Side-chain substitutions in a minibinder against a bacterial chemoreceptor zinc-binding domain

A largely helical surface that mixes aliphatic side chains with acids, amines and amides poses a problem of placement: a binder must cover the nonpolar patches without stranding the polar groups beside them. Here the surface belongs to a bacterial chemoreceptor zinc-binding domain-containing protein, and the binder has 69 residues. All structures and binding effects are computer predictions, not measurements.

Target sequence: MDLVEAIQRHAEWKIKFISAMSQHQTLDPVILAKDNYCELGKWLHGEGKTKFGNLSSHAGCVLSHAAFHAEAGKVAQAINAKNYIEAENMLKNGTPYSDAADEIAGAIMKLKNEAKL

Starting binder: DEESESEKEKKEIKKKIKILDKLYEKWKKKFRKLLENSDDDEDIDEIIKLQRKVYELGYMLVMLANALQ

This is the structural model for those sequences.
């Protein structure tokens, strides 16, 4: 599992949301809210749990990752409702989405360092 | 061979996109390098700062691409 790539991919969701709003595209908020469909989520609940599930950083990463996807789902719902002003505000610094995005980046780094990956 | 104002605007936007795309890729590489070289959470503030810089450049690129349409 490339955890550095996982940080970058999760950070890119802000750009994906802006692009979706610009193109008036819909997203799937139910799928996006789930923490087990992305590559990182599959690893955290599978091989990553088997190898590193005894590390506190693994549990922290699972919680932070789930919180990120829950907030991402809320942004997708706002976009699908065409509430673009609200959705763009949700992506600003200091919001629940942005705080969750910062938290998952830090949690992945902590797991990476503790697991020596 | 005289360009319309619309064609001149699109040329300027494409020029800005080229510059910003190179800068975006440069900052993405810096972000990846920081992540690869970080040993603990001492660098969290810098990680957040670089993450935000990459987002700002990506945002500008999306807005410029939309202006071409």
């Amino acid at each position: 599992m490339d955890l550095v790539e996982a940080i970058q991919r999760h950070a890119e969701w802000k750009i994906k949301f802006i692009s979706a709003m610009s193109q008036h595209q819909t997203l799937d908020p139910v799928i996006l809210a789930k923490d087990n469909y992305c590559e990182l989520g599959k690893w955290l609940h599978g091989e990553g749990k088997t190898k590193f599930g005894n590390l506190s950083s693994h549990a922290g990463c699972v919680l932070s990752h789930a919180a990120f996807h829950a907030e991402a789902g809320k942004v997708a719902q706002a976009i699908n409702a065409k509430n673009y002003i609200e959705a763009e505000n949700m992506l600003k610094n200091g919001t629940p989405y942005s705080d969750a995005a910062d938290e998952i980046a830090g949690a992945i780094m902590k797991l990476k360092n503790e697991a020596k990956l | 061979d005289e360009e319309s104002e619309s064609e001149k605007e699109k040329k300027e936007i494409k020029k800005k996109i080229k510059i910003l795309d190179k800068l975006y890729e440069k900052w993405k590489k810096k972000f990846r390098k920081l992540l690869e070289n970080s040993d603990d959470d001492e660098d969290i503030d810098e990680i957040i700062k670089l993450q935000r810089k990459v987002y700002e450049l990506g945002y500008m690129l999306v807005m410029l691409a939309n202006a071409l349409q």

The binder begins with two helices against the target. On the first, Phe31 and Leu35 cover the target's Val4, Ile7, Gln8 and Met109, while Arg32 forms salt bridges with the target's Asp2 and Glu5. On the second, Arg52 pairs with the target's Asp102, and Tyr55, Tyr59 and Val62 lie along the target's Lys14, Ile15, Ile18 and Ser19. Each candidate is built from and compared with the working design, the best binder up to that point. Substitutions always refer to the binder.

Computationally, the candidate carrying E36A and I48L binds very unfavorably compared with the starting design. Glu36, on the first helix, rests against the target's Val4, which alanine scarcely reaches. Leu48 keeps isoleucine's contact with the target's Asp102, but nearby the binder's Gln51 loses its hydrogen bond to that acid. Either the shortening or the altered branching could be responsible.

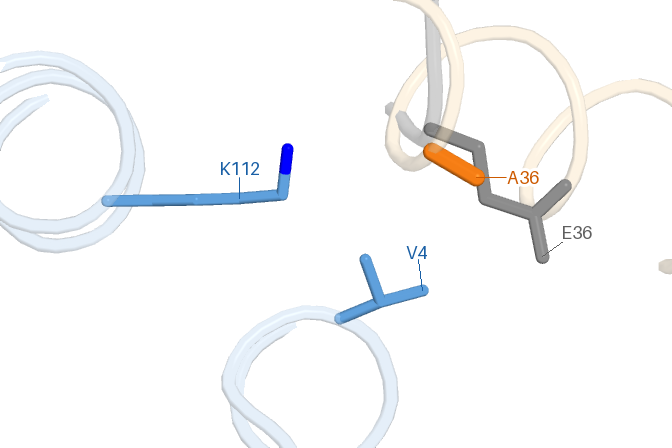
E36A beside target Val4 and Lys112, with the old side chain gray, the new one orange and target residues blue. The close-ups each come from a single predicted structure, whose polar contacts are dashed; the text goes by what most predictions agree on, which may be fewer bonds.

With F31Y, L35P and D40E, the next candidate is predicted to bind far less tightly than the working design, and the model cannot place it reliably. Proline removes leucine's cover of the target's Val4, Ile7 and Met109 and tends to distort a helix, making it a likely cause. The added hydroxyl at position 31 and the longer loop acid at 40 cannot be judged separately.

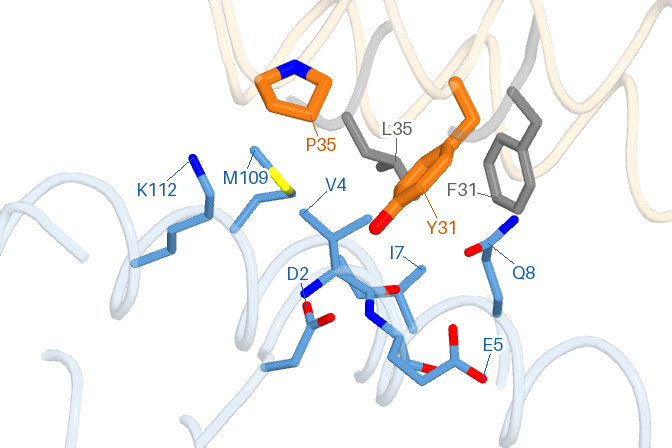
F31Y and L35P, overlaid on the earlier design's pose, with target Val4, Ile7, Gln8 and Met109.

The G58M, M63Y, Q69H variant is predicted to bind much less tightly than the working design. Met58 reaches the target's Ile15, which glycine only grazes, while Tyr63 and the terminal His69 find no lasting partner. The binder's Tyr55 loses the target's Ile15 and Ile18, and its Val62 loses Ser19, suggesting that the added bulk displaces neighbors on the second helix.

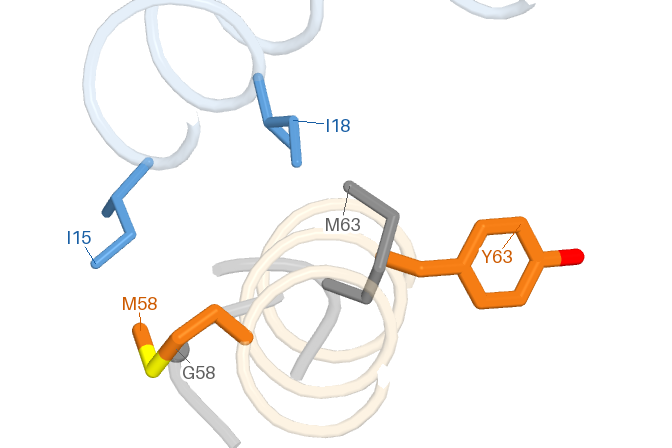
G58M and M63Y with target Ile15 and Ile18.

Predicted affinity after R32K and Q69A stands about level with that of the working design, which is kept. Lys32 still touches the target's Gln8 but gives up arginine's hydrogen bond to it and the salt bridges to Asp2 and Glu5. Position 69 has little contact to lose. Those ion pairs appear dispensable, although a new contact between the binder's Asp41 and the target's Lys110 may compensate.

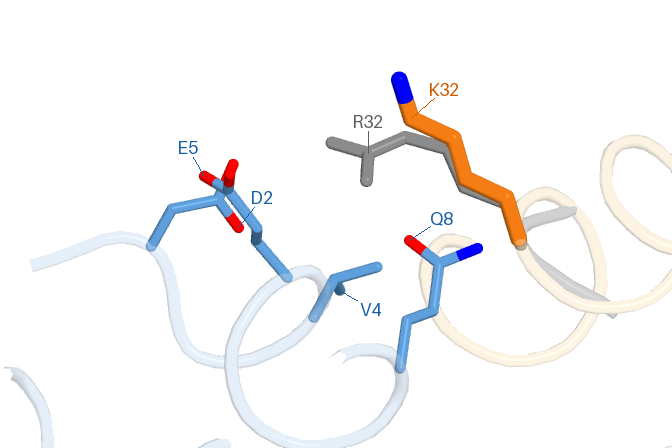
R32K with target Asp2, Val4, Glu5 and Gln8.

In the calculation, the candidate carrying R32H and R52Y compares very unfavorably with the working design, and its position on the target is uncertain. Both arginines face target acids, Arg32 at Asp2 and Glu5 and Arg52 at Asp102, and both give way to largely neutral rings. Since lysine is tolerated at 32 without salt bridges, the lost charge at 52 is a plausible cause, though histidine may contribute.

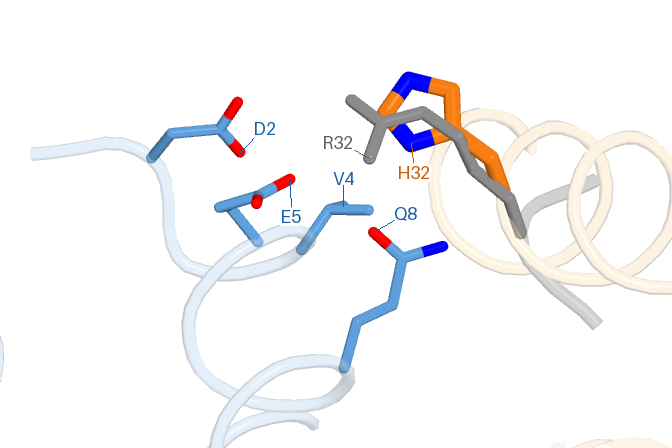
R32H with target Asp2, Val4, Glu5 and Gln8.

As modelled, the R32Y, D39N variant may well bind about as tightly as the working design, and it is not carried forward. Tyr32 forgoes the salt bridges but still leans on and hydrogen-bonds to the target's Gln8. Loop position 39 remains at the fringe of the target's Asn113. The binder's Phe31 loses contacts while its Asp41 and Ile44 gain some, a possible trade. Position 32 apparently need not be charged.

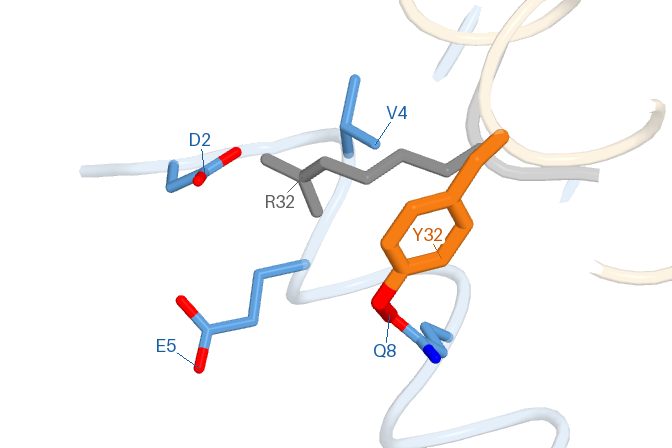
R32Y with target Asp2, Val4, Glu5 and Gln8.

With L35Q and R52L, the candidate is expected to bind far less tightly than the working design, and no dependable arrangement emerges. Glutamine offers a polar amide to the target's nonpolar Val4, Ile7 and Met109, while leucine cannot repeat arginine's bonds to the target's Asn93 and Asp102. Either mismatch could explain the result.

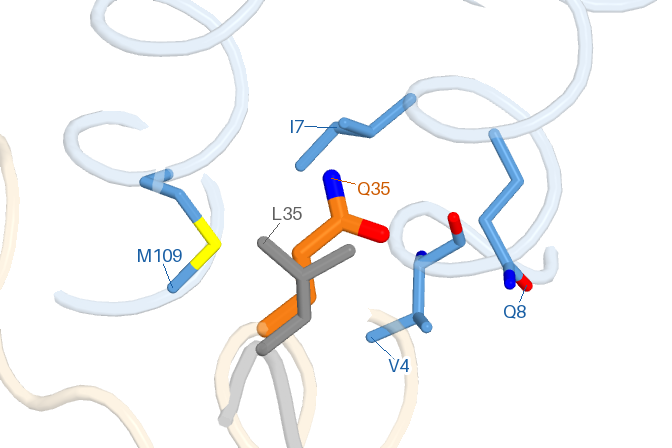
L35Q, overlaid on the earlier design's pose, with target Val4, Ile7, Gln8 and Met109.

Computed affinity after F31W, L35M and M63L stands above that of the working design, and this candidate takes its place. Trp31 contacts the target's Gln8 and Ala11, where phenylalanine meets Ile7 and Gln8. Met35 retains leucine's partners and adds the target's Gln8 and a backbone hydrogen bond with Lys112. Leu63 makes no persistent contact. The binder's Asp40 and Asp41 now hydrogen-bond to the target's Asn113, and its Ile44 meets Met109, although its Gln51, Arg52 and Tyr55 shed some contacts. A broader ring beside a flexible nonpolar chain may seat this end better, but the credit belongs to the set.

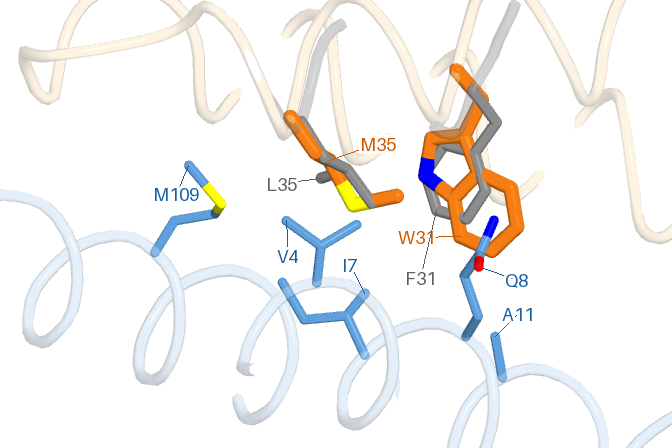
L35M and F31W with target Val4, Ile7, Gln8, Ala11 and Met109.

Computationally, the candidate carrying M35Y, S38M and Y59I binds very unfavorably compared with the new working design. Tyr35 still covers the target's Val4, Ile7 and Met109 but loses Gln8 and Lys112. Met38 reaches the target's Met109 from the loop, yet the loop region's hydrogen bonds to Asn113 disappear, perhaps through crowding. Ile59 stays against the target's Ile18 without tyrosine's hydrogen bond to Glu88.

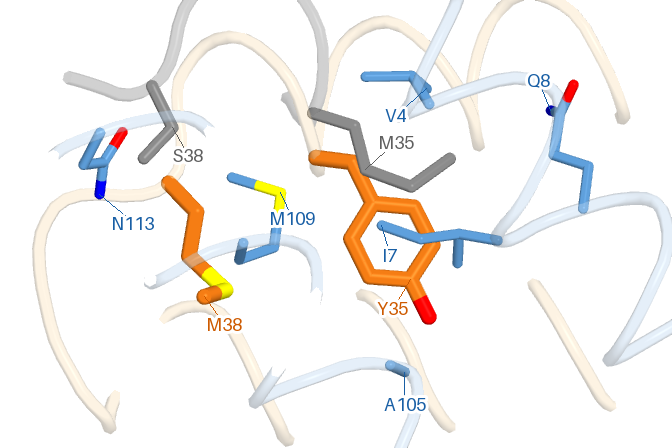
M35Y and S38M with target Val4, Ile7, Met109 and Asn113.

Bearing R32H and I44M, the next candidate is expected to bind much less tightly than the working design. His32 touches the target's Val4 and Gln8 but makes none of arginine's polar bonds, and the binder's Glu36 leaves Val4. Met44 contacts the target's Gly106 and Met109, where isoleucine contacts Met109 and Lys110. Lysine and tyrosine also lack the salt bridges at 32, so that loss alone is an unconvincing explanation; isoleucine's branched shape may matter.

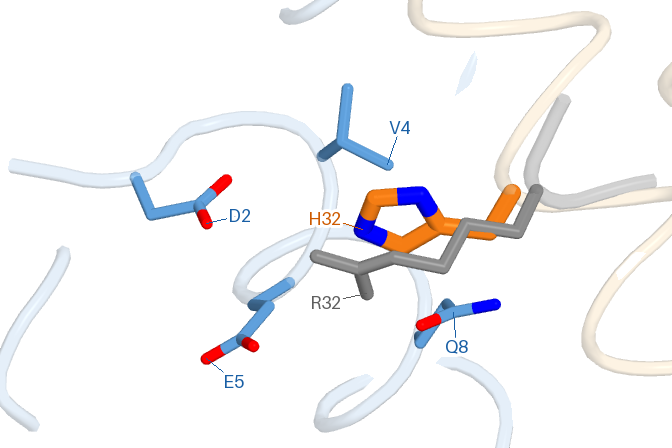
R32H with target Asp2, Val4, Glu5 and Gln8.

The K28Y, D41E, Y55R variant is modelled as binding less tightly than the working design. Tyr28 gains a hydrogen bond to the target's Gln8, while Glu41 loses aspartate's bond to Asn113. Arg55 reaches the target's Asn93 and Asp102, but abandons Ile15 and brings its positive charge close to Lys14. Repulsion and lost nonpolar cover may outweigh the new bonds.

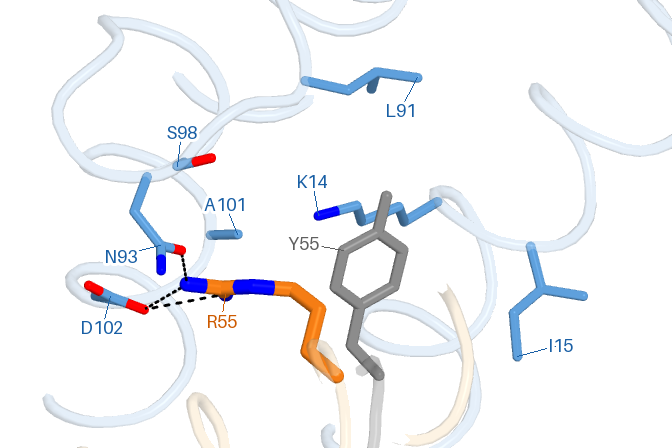
Y55R with target Lys14, Ile15, Asn93 and Asp102.

Predicted affinity after I44E, G58W and N66S stands far below that of the working design, with no trustworthy model of the complex. Glutamate puts a charge where isoleucine covers the target's Met109, tryptophan adds great bulk facing Ile15, and serine may be too short for asparagine's hydrogen bond to the target's Ser22. Their effects cannot be separated.

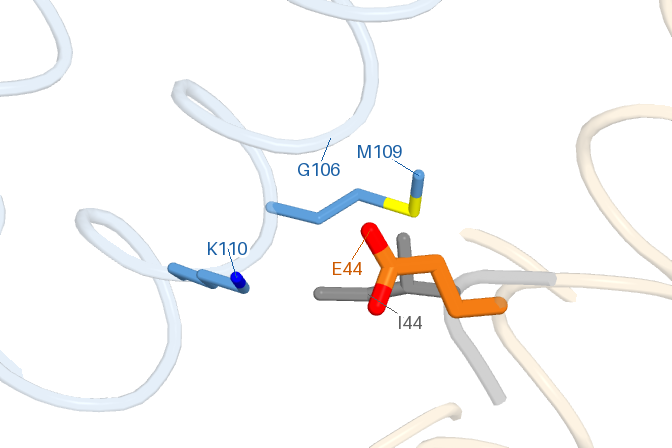
I44E with target Gly106, Met109 and Lys110.

By computation, the candidate carrying D41T, I44D and I47G binds very unfavorably compared with the working design and again cannot be positioned with confidence. Both isoleucines normally enclose the target's Met109, and Asp41 bonds to its Asn113. An acid and a glycine probably strip away that nonpolar cover and may destabilize the start of the second helix.

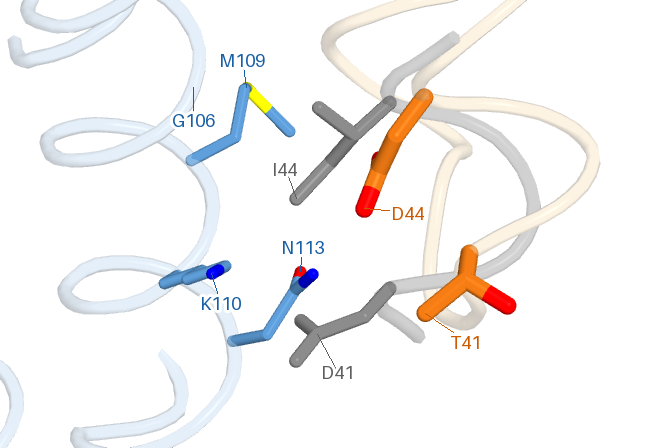
I44D and D41T, overlaid on the earlier design's pose, with target Gly106, Met109, Lys110 and Asn113.

The G58F, V62I variant is predicted to bind less tightly than the working design. Phe58 gains contact with the target's Ile15, and Ile62 meets Ile18 as valine does, so the contacts do not explain the decline. Every candidate that enlarges Gly58 fares worse, however, which hints at limited room there.

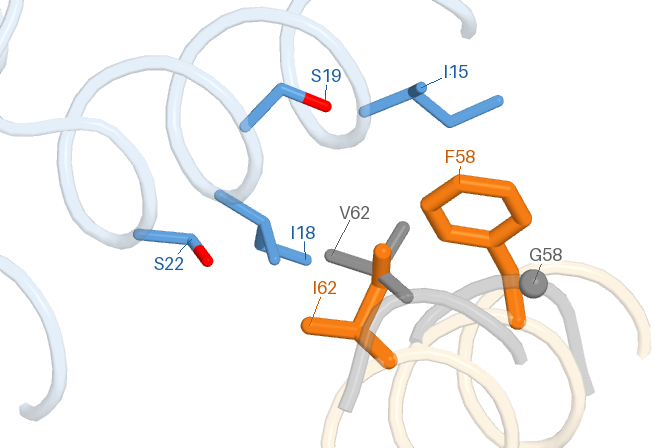
V62I and G58F with target Ile15, Ile18, Ser19 and Ser22.

With R52K and Y59R, the candidate is predicted to bind more tightly than the working design and replaces it. Lys52 preserves the salt bridge to the target's Asp102 and adds a hydrogen bond to Asn93. Arg59 loses tyrosine's bond to the target's Glu88 but still lies against Ile18, and the binder's Lys28 gains a salt bridge with the target's Glu12. Arginine may suit this edge because it combines a nonpolar stem with a readily solvated tip.

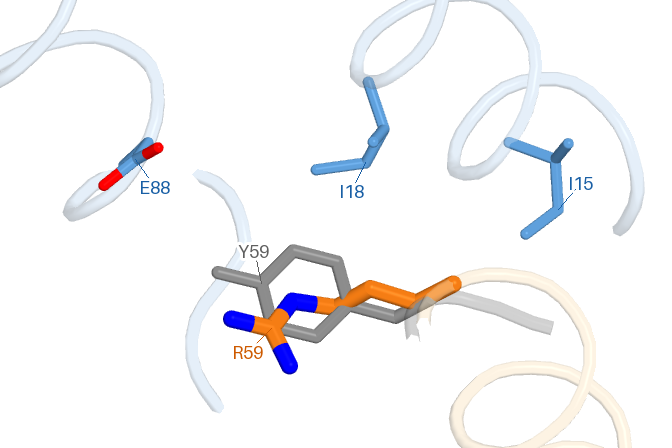
Y59R with target Ile15, Ile18 and Glu88.

Expected affinity after E5L and K52R stands about level with that of the working design, which is retained. The binder's position 5 has no stable target contact with either residue. Arg52 keeps the salt bridge to the target's Asp102 but loses the bond to Asn93. Either base seems adequate, which points toward Y59R as the source of the preceding gain, although E5L prevents a clean comparison.

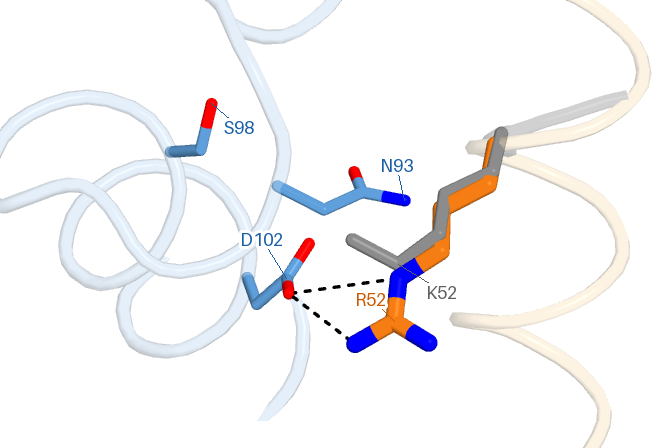
K52R with target Asn93, Ser98 and Asp102.

The best design overall carries F31W, L35M, R52K, Y59R and M63L. Its predicted binding is far better than that of the starting design, and its interface is modelled with confidence.

Final binder: DEESESEKEKKEIKKKIKILDKLYEKWKKKWRKLMENSDDDEDIDEIIKLQKKVYELGRMLVLLANALQ

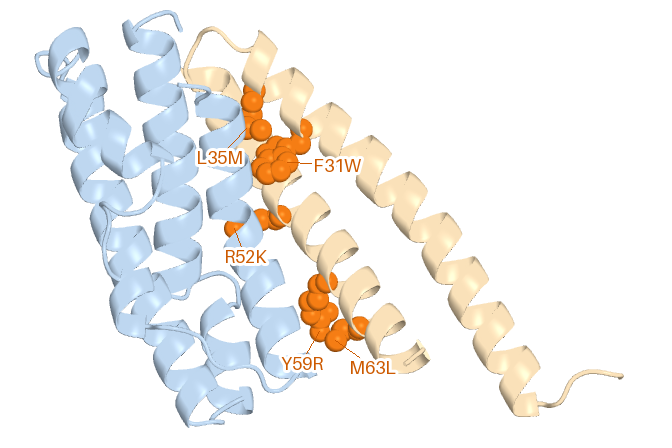
The final complex, with the target pale blue, the binder pale orange and side chains that differ from the start as orange spheres.

For this target, the predictions favor nonpolar cover of Val4, Ile7, Ala11 and Met109, supplied by a broad aromatic at binder position 31, methionine at 35 and isoleucines at 44 and 47. They favor lysine or arginine at 52 opposite the target's Asp102, and aspartate at 41 beside its Asn113. Along the target's Ile15 and Ile18, the preferred binder has tyrosine at 55, glycine at 58, arginine at 59 and valine at 62. Position 32 accepts arginine, lysine or tyrosine, each touching the target's Gln8. The changes to avoid, inferred from combined substitutions, are proline, glutamine or tyrosine at 35, histidine at 32, acids at 44, neutral residues at 52, bulk at 58 and a positive charge at 55 next to the target's Lys14.